# Nanobody replacements against a Clostridiaceae DUF1292 domain-containing protein

The target is a DUF1292 domain-containing protein from Clostridiaceae.

Target sequence: MKTNKLITVVNESGKKVDLELIDIVKMDGNEYVIVGPEDSNEAYAYKTVIKNGETEYLSVGQGEEFKKVLQKYNQH

Starting nanobody (VHH), numbered sequentially along the chain: QVQLVESGGGLVQAGGSLRLSCAASGLTISSYNMGWFRQAPGKEREFVAAIYWDGFTLYADSVKGRFTISRDNSKNTQYLQMNSLKPEDTAVYYCAANRGVFRRNGRYVDYWGQGTQVTVSS

The two are predicted to dock like this:
């Protein structure tokens, strides 16, 4: 059985964690990944940025930017 | 023991309206993100609308402007007002309660109701 794609992010504690990719959202000239732990209804959004040729994921928090990402995700 | 009980479904002509209710017991809806999903025959269950614990609401594009989700915390009940109904709205509608984020496919929802049938005739 194939699970969803995993991506590695650095959480608020500075620890690398692998999270399930739920979706990718493009909004206001930015790209975001929506991710969460496997077998969980928890979800987070990270802004995708390129730094020194490498992809980094920056947390957007759980406030208004996160809600806008969720609105875009649910517009399908 | 948690229960979500939907009511208000039925048969209605296109252009008509229905109001669905979902009465909760065993949980406090103000502590949950509450939602509605639907499943038509031969199709996957799909997200319709959600009202989050802080009042934030979300709608699928297919129902935006026609459906309104709301809740009454004193009655521990959420509602889906469905206006301008179309035959493609025909489905079983499910109440959902979730501590986390609703995914479009309904995966990892904490509690589901039993469902109520909505049939929209042309």
């Amino acid at each position: 059985m194939k699970t969803n794609k995993l991506i590695t992010v650095v959480n608020e504690s500075g620890k690398k964690v692998d999270l399930e990719l739920i979706d990718i959202v493009k909004m206001d000239g930015n790209e975001y990944v929506i991710v969460g732990p496997e077998d969980s209804n928890e979800a987070y959004a990270y802004k995708t940025v390129i730094k020194n040729g490498e992809t980094e994921y920056l947390s957007v928090g759980q406030g208004e930017e996160f809600k806008k990402v969720l609105q875009k995700y649910n517009q399908h | 023991q948690v229960q979500l009980v939907e009511s208000g479904g039925g048969l209605v002509q296109a252009g008509g309206s229905l109001r669905l209710s979902c009465a909760a017991s065993g949980l406090t809806i103000s502590s949950y993100n509450m939602g509605w999903f639907r499943q038509a025959p031969g199709k996957e269950r799909e997200f319709v609308a959600a009202i989050y614990w802080d009042g934030f609401t979300l709608y699928a594009d297919s129902v935006k402007g026609r459906f309104t989700i709301s809740r009454d915390n004193s009655k521990n009940t959420q509602y889906l007002q469905m206006n301008s109904l179309k035959p493609e709205d025909t489905a079983v509608y499910y109440c959902a309660a979730n501590r986390g984020v609703f995914r479009r496919n309904g995966r990892y929802v904490d509690y589901w109701g039993q469902g109520t049938q909505v049939t929209v005739s042309s």

All structures and binding effects here are computed predictions that only experiments could confirm.

## Y108T

The first mutant shortens Tyr108 in the nanobody's CDR3 to threonine. The tyrosine lies against the target loop of Asp39, Ser40 and Asn41, hydrogen-bonding to Asp39 and, through its backbone, to Asn41.

Predicted binding is much weaker than for the starting sequence, which remains the working design. No reliable bound pose emerges. Threonine keeps a hydroxyl but probably lacks the reach and flat surface to cover this loop.

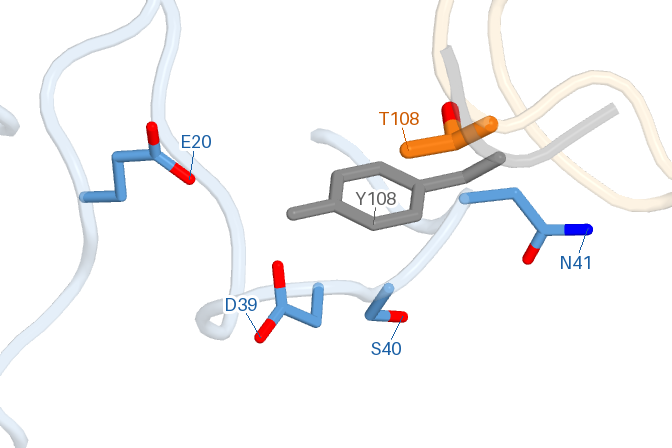
Y108T beside target Asp39, Ser40 and Asn41, with the old side chain in gray, the new one in orange and target residues in blue. In every panel, a dashed line is a polar contact in that particular model; the discussion ignores those that don't recur across predictions.

## N98H and R104K

Both replacements fall in CDR3. Asn98 hydrogen-bonds to target Asn41. Arg104 forms a salt bridge with target Asp23, packs against Tyr73 and His76, and has hydrogen bonds with Tyr73 that involve each residue's backbone.

Predicted binding is greatly reduced, and the model cannot place the nanobody with confidence. Lysine keeps the charge but lacks arginine's flat, hydrogen-bonding guanidinium group, while histidine may fit poorly against Asn41. Either could be responsible.

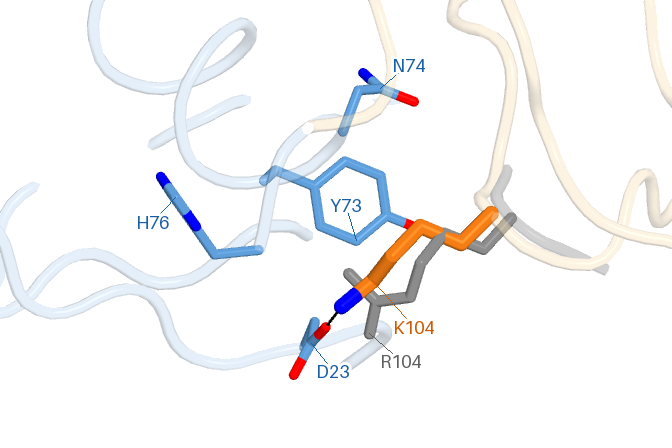
R104K with target Asp23, Tyr73, Asn74 and His76.

## L58N and R104G

Here the side chain of Arg104, the partner of target Asp23 and Tyr73, is removed. CDR2's Leu58, which rests on Leu70 and Gln71 of a target helix, becomes asparagine.

The pair makes predicted binding far weaker and leaves the pose uncertain. Glycine cannot form the salt bridge, and a polar amide is a poor partner for Leu70, so both may contribute.

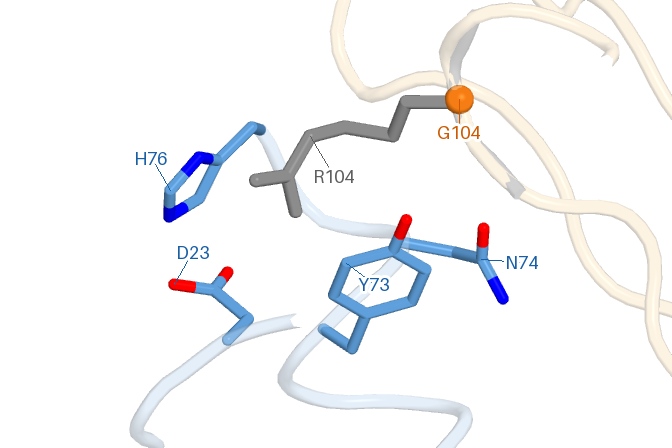
R104G near target Asp23, Tyr73, Asn74 and His76, with the mutant superimposed on the working design's pose.

## R103S

Arg103 in CDR3 reaches a target strand, where it pairs with Glu20 and lies against Ile22. This mutant puts serine there.

Predicted binding drops sharply, with no dependable complex to inspect. Arginine probably does double duty, offering its charged tip to the glutamate and its aliphatic stem to the isoleucine. Serine is too small and uncharged to do either job.

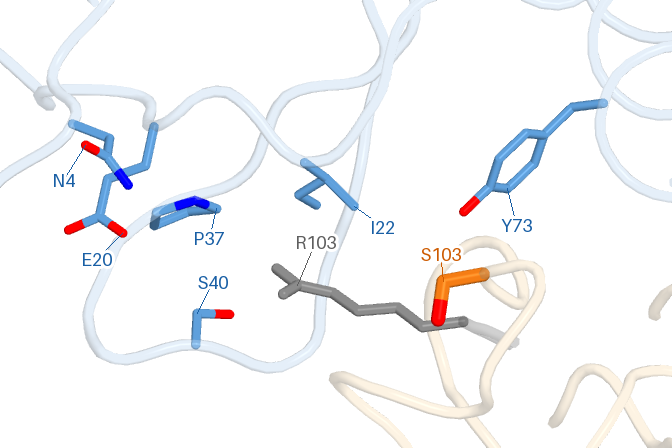
R103S with surrounding target residues, including Glu20 and Ile22.

## Y108K

Lysine replaces the nanobody's Tyr108, which covers the target loop from Asp39 to Asn41.

Predicted binding is weaker, though the loss is smaller than with threonine, and the pose is unresolved. A positive charge might find some compensation near this acidic loop, but a flexible chain apparently cannot stand in for the ring.

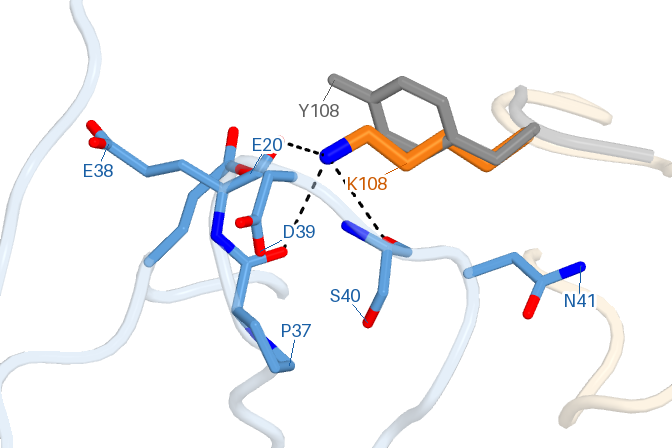
Y108K with the target's Pro37 to Asn41 loop and Glu20.

## Y59H

Tyr59 in CDR2 only grazes target Asn74. It is changed to histidine.

Predicted binding is reduced, and no convincing pose is found. So marginal a contact does not explain the loss. A smaller, more polar ring may support the nanobody's own structure less well.

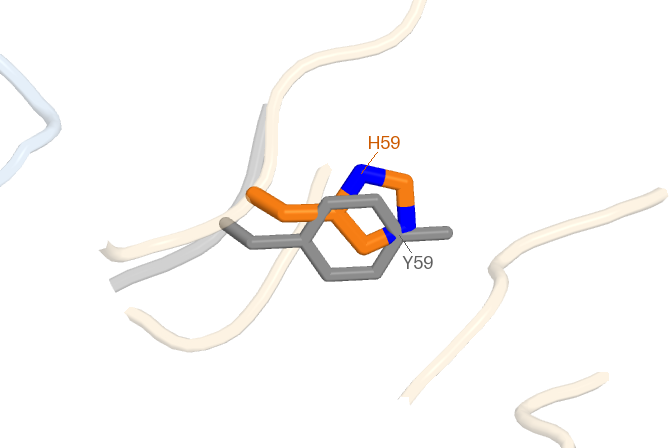
Y59H, with no target residue close enough to be drawn.

## G100H

This replacement adds a histidine side chain at Gly100 in CDR3, which just brushes target Asn41.

The result is much weaker predicted binding, without a trustworthy pose. Glycine needs little room and tolerates unusual backbone angles, so histidine may crowd the target loop or reshape CDR3. A residue with little contact is not necessarily free to change.

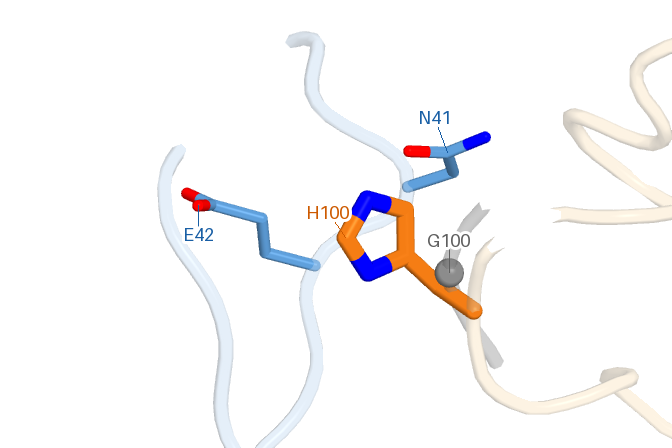
G100H beside target Asn41 and Glu42.

## R103Y and Y108R

These two CDR3 positions trade residue types. Arg103 normally meets target Glu20 and Ile22, while Tyr108 meets Asp39 through Asn41.

Predicted binding is heavily reduced and the docking becomes uncertain. The shares of the loss cannot be separated, but the unchanged overall composition suggests that placement matters: charge at Glu20, a ring against the loop.

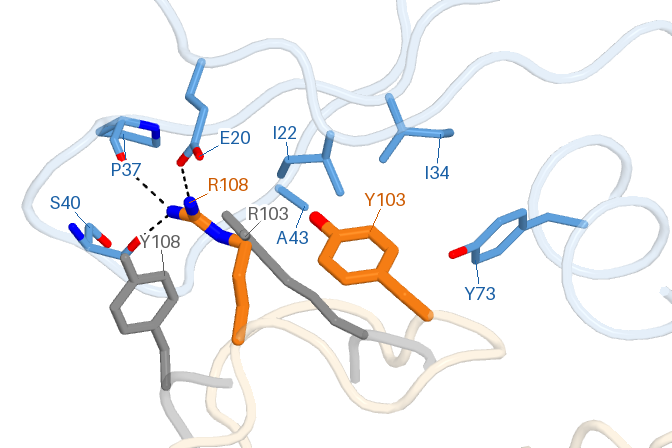
Y108R and R103Y with target residues including Glu20, Ile22, Pro37 and Ser40.

## L58I and Y108N

The nanobody's Leu58, against target Leu70 and Gln71, becomes its isomer isoleucine. Tyr108, on the Asp39 loop, becomes asparagine.

Predicted binding is far weaker, and the model settles on no clear pose. Losing the tyrosine could be enough, given the single replacements there, so this says little about isoleucine at 58.

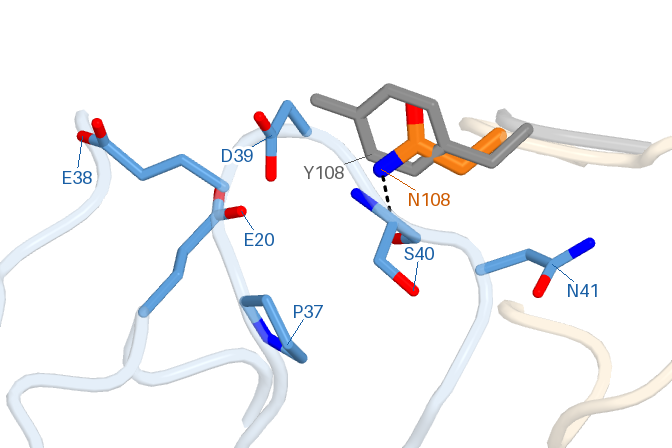
Y108N with target Glu20 and the loop from Pro37 to Asn41.

## R104H

Histidine takes the place of the nanobody's Arg104, which links target Asp23 with Tyr73 and His76.

This replacement alone greatly reduces predicted binding and yields no credible pose. Histidine is shorter and mostly neutral at physiological pH, so it probably cannot hold the salt bridge while also reaching Tyr73.

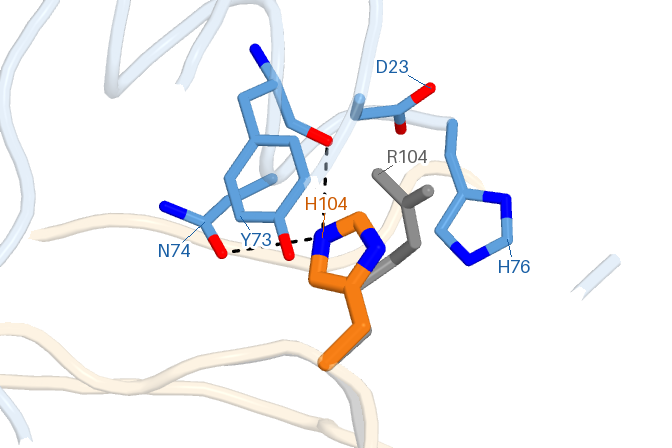
R104H among target Asp23, Tyr73, Asn74 and His76.

## W53S and Y59F

Both replacements are in CDR2. Trp53 has no consistent contact with the target, and Tyr59 only skims target Asn74.

Predicted binding is stronger, and this mutant becomes the working design. Ser53 makes no lasting contact either, while Phe59 lightly touches Asn74 and Gln75. Elsewhere, the nanobody's Arg104 loses its packing against target His76.

These contacts do not account for the gain, and neither replacement can be credited alone. Set beside Y59H, the result suggests that position 59 suits a six-membered aromatic ring and can do without the hydroxyl.

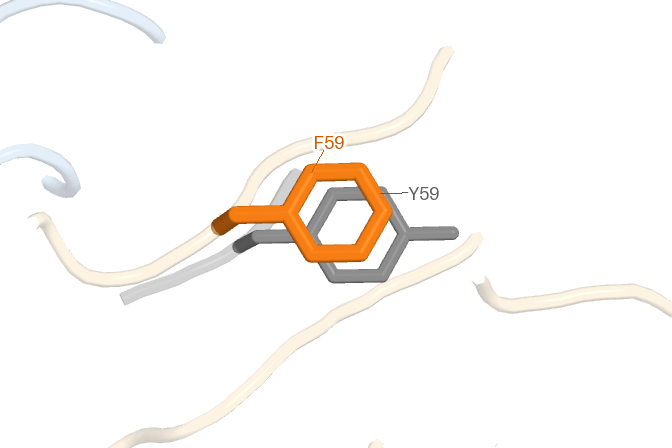
Y59F, shown without target residues because none lies near enough.

## V101I

Val101 in CDR3 packs against target Ala43 and Leu70 and forms a backbone-to-backbone hydrogen bond with Asn41. Isoleucine lengthens it by one carbon.

Predicted binding is improved, so the replacement joins the working design. Ile101 keeps the same partners, although the nanobody's Tyr108 gives up a hydrogen bond to the backbone of target Asp39. The extra carbon probably fills the hydrophobic space between Ala43 and Leu70 better, while the retained β-branching may preserve the backbone geometry.

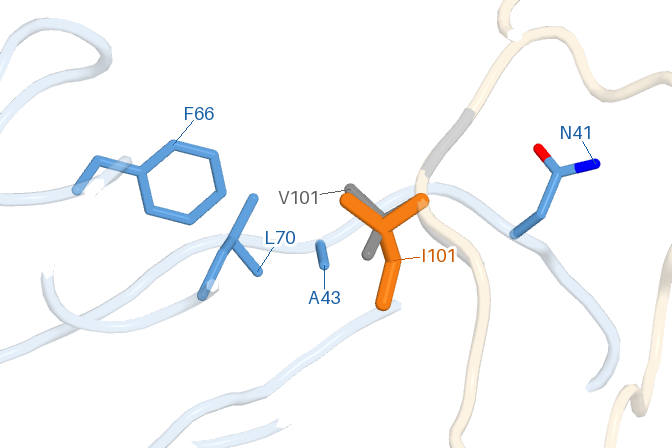
V101I with target Asn41, Ala43, Phe66 and Leu70.

## V109I

The same replacement is made at CDR3's Val109, which has no persistent contact with the target.

Predicted binding is stronger, and Ile109 is carried forward. It also stays clear of the target, so the contacts offer no explanation. It might steady the loop between its neighbors Tyr108 and Asp110, both of which hydrogen-bond to target Asn41.

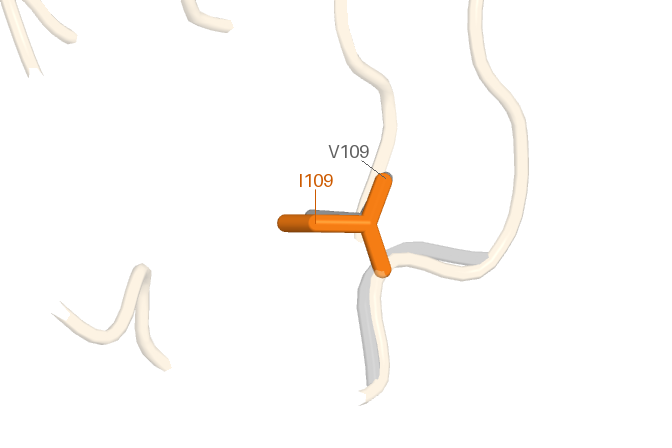
V109I, with no target residue within drawing range.

## Y52W

Tyr52 in CDR2 makes only glancing contact with target Leu70. This mutant enlarges it to tryptophan.

Predicted binding is essentially unchanged, and the working design keeps tyrosine. Trp52 does pack against Leu70, so the larger ring appears to fit, but added contact does not automatically bring a gain.

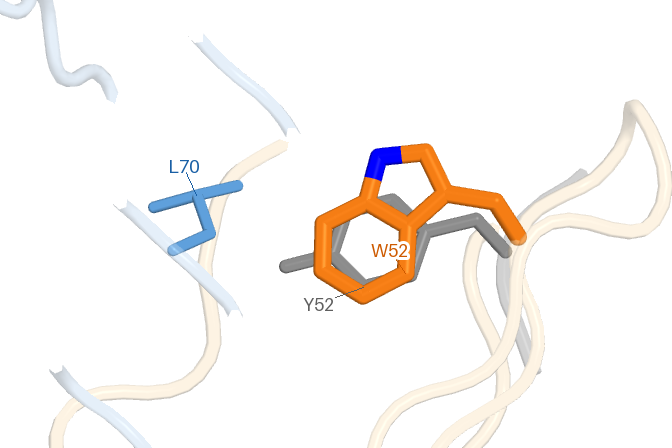
Y52W next to target Leu70.

## L58F and R104S

In the working design, Leu58 lies against target Leu70, Gln71 and Asn74. Arg104 engages Asp23 and Tyr73 and is again seen against His76. They become phenylalanine and serine, respectively.

Predicted binding is much weaker, with no well-defined pose. Serine cannot supply arginine's charge or reach, which could explain the loss. Whether phenylalanine also crowds the helix remains open.

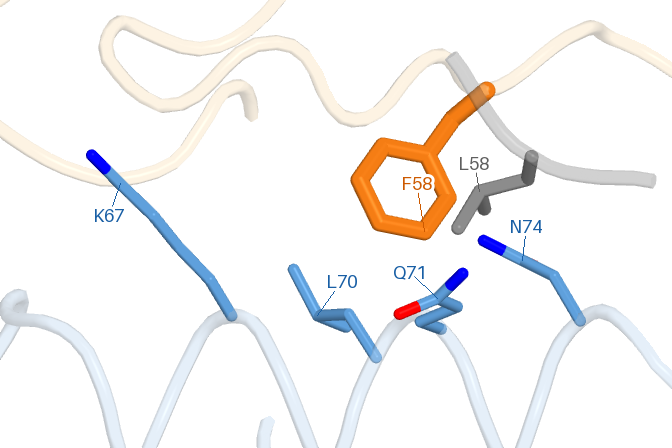
L58F facing target Lys67, Leu70, Gln71 and Asn74.

## Y52V and Y108I

Two nanobody tyrosines become branched aliphatic residues: Tyr52, at the edge of target Leu70, and Tyr108, on the loop from Asp39 to Asn41.

Predicted binding falls steeply, and the nanobody's placement is unreliable. Isoleucine offers neither a flat ring nor a hydrogen-bonding side chain, consistent with the other losses at 108. Any effect of Val52 is masked.

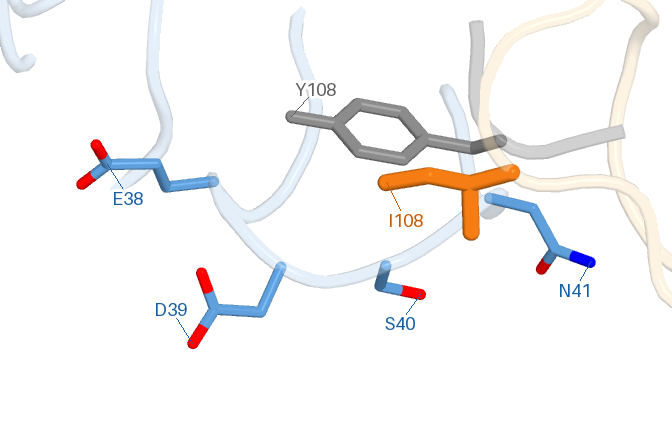
Y108I with target Glu38, Asp39, Ser40 and Asn41.

## I29F

Ile29 in CDR1, which makes no regular contact with the target, becomes phenylalanine.

Predicted binding stays about the same, and the replacement is not kept. Phe29 remains away from the interface, where either hydrophobic residue seems acceptable.

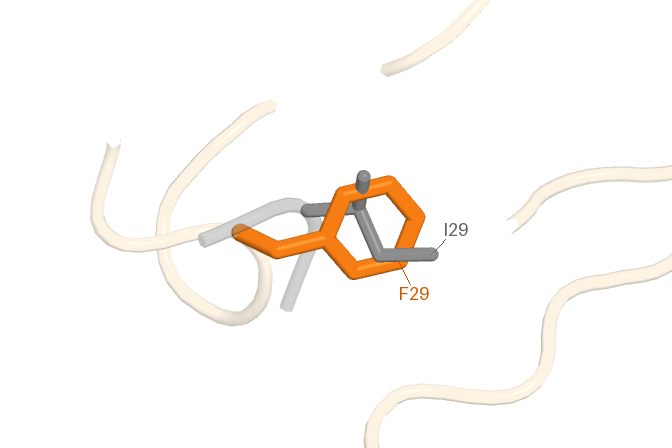
I29F, with no target residue near enough to show.

## R103F

Phenylalanine replaces the nanobody's Arg103, the partner of target Glu20 and Ile22.

Predicted binding is greatly reduced, so the working design keeps arginine. Phe103 contacts neither strand residue and instead makes a backbone hydrogen bond to target Asn74, suggesting a shifted pose. Together with R103S, this implies that bulk does not make up for the missing charge.

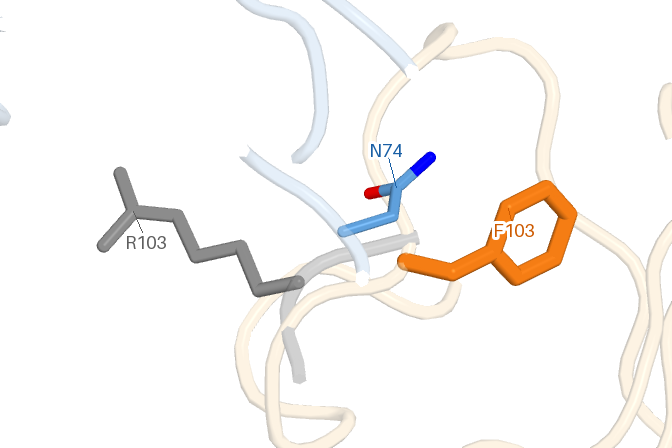
R103F near target Asn74, with the working design superimposed on the mutant's pose.

## The resulting design

The best design carries W53S, Y59F, V101I and V109I. Its predicted binding is much stronger than that of the starting nanobody, and its interface is modelled with confidence.

Final sequence: QVQLVESGGGLVQAGGSLRLSCAASGLTISSYNMGWFRQAPGKEREFVAAIYSDGFTLFADSVKGRFTISRDNSKNTQYLQMNSLKPEDTAVYYCAANRGIFRRNGRYIDYWGQGTQVTVSS

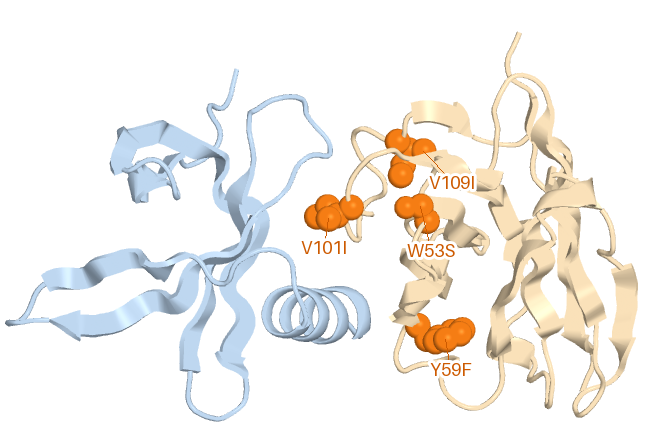
The whole complex, with the target in pale blue, the nanobody in pale orange and side chains that differ from the start as orange spheres.

## What this target wants from a binder

The predictions favor a CDR3 with arginines at 103 and 104, facing the target's acidic strand residues Glu20 and Asp23 and also packing against Ile22 and Tyr73. Against the target's Asp39 to Asn41 loop, they favor tyrosine at 108 and glycine at 100. Nanobody Asn98, Asp110 and the backbone of 100, 101 and 108 supply hydrogen bonds to target Asn41. At 101, between target Ala43 and Leu70, isoleucine is preferred to valine.

On the target helix, nanobody Asp54 pairs with Lys67, Phe56 and Leu58 cover the face from Lys67 to Asn74, and framework Phe47 and Asp61 meet Asn74 and Gln75. These roles rest on modelled contacts, since none of those positions is changed on its own. With little or no direct contact, Ile109 and the combination of Ser53 and Phe59 also improve predicted binding, while larger rings at 29 and 52 are neutral.

The predictions argue against removing either arginine's charge, exchanging Tyr108 for a nonaromatic residue, or putting histidine at 59 or 100. They favor keeping those polar anchors in place and making modest adjustments around them.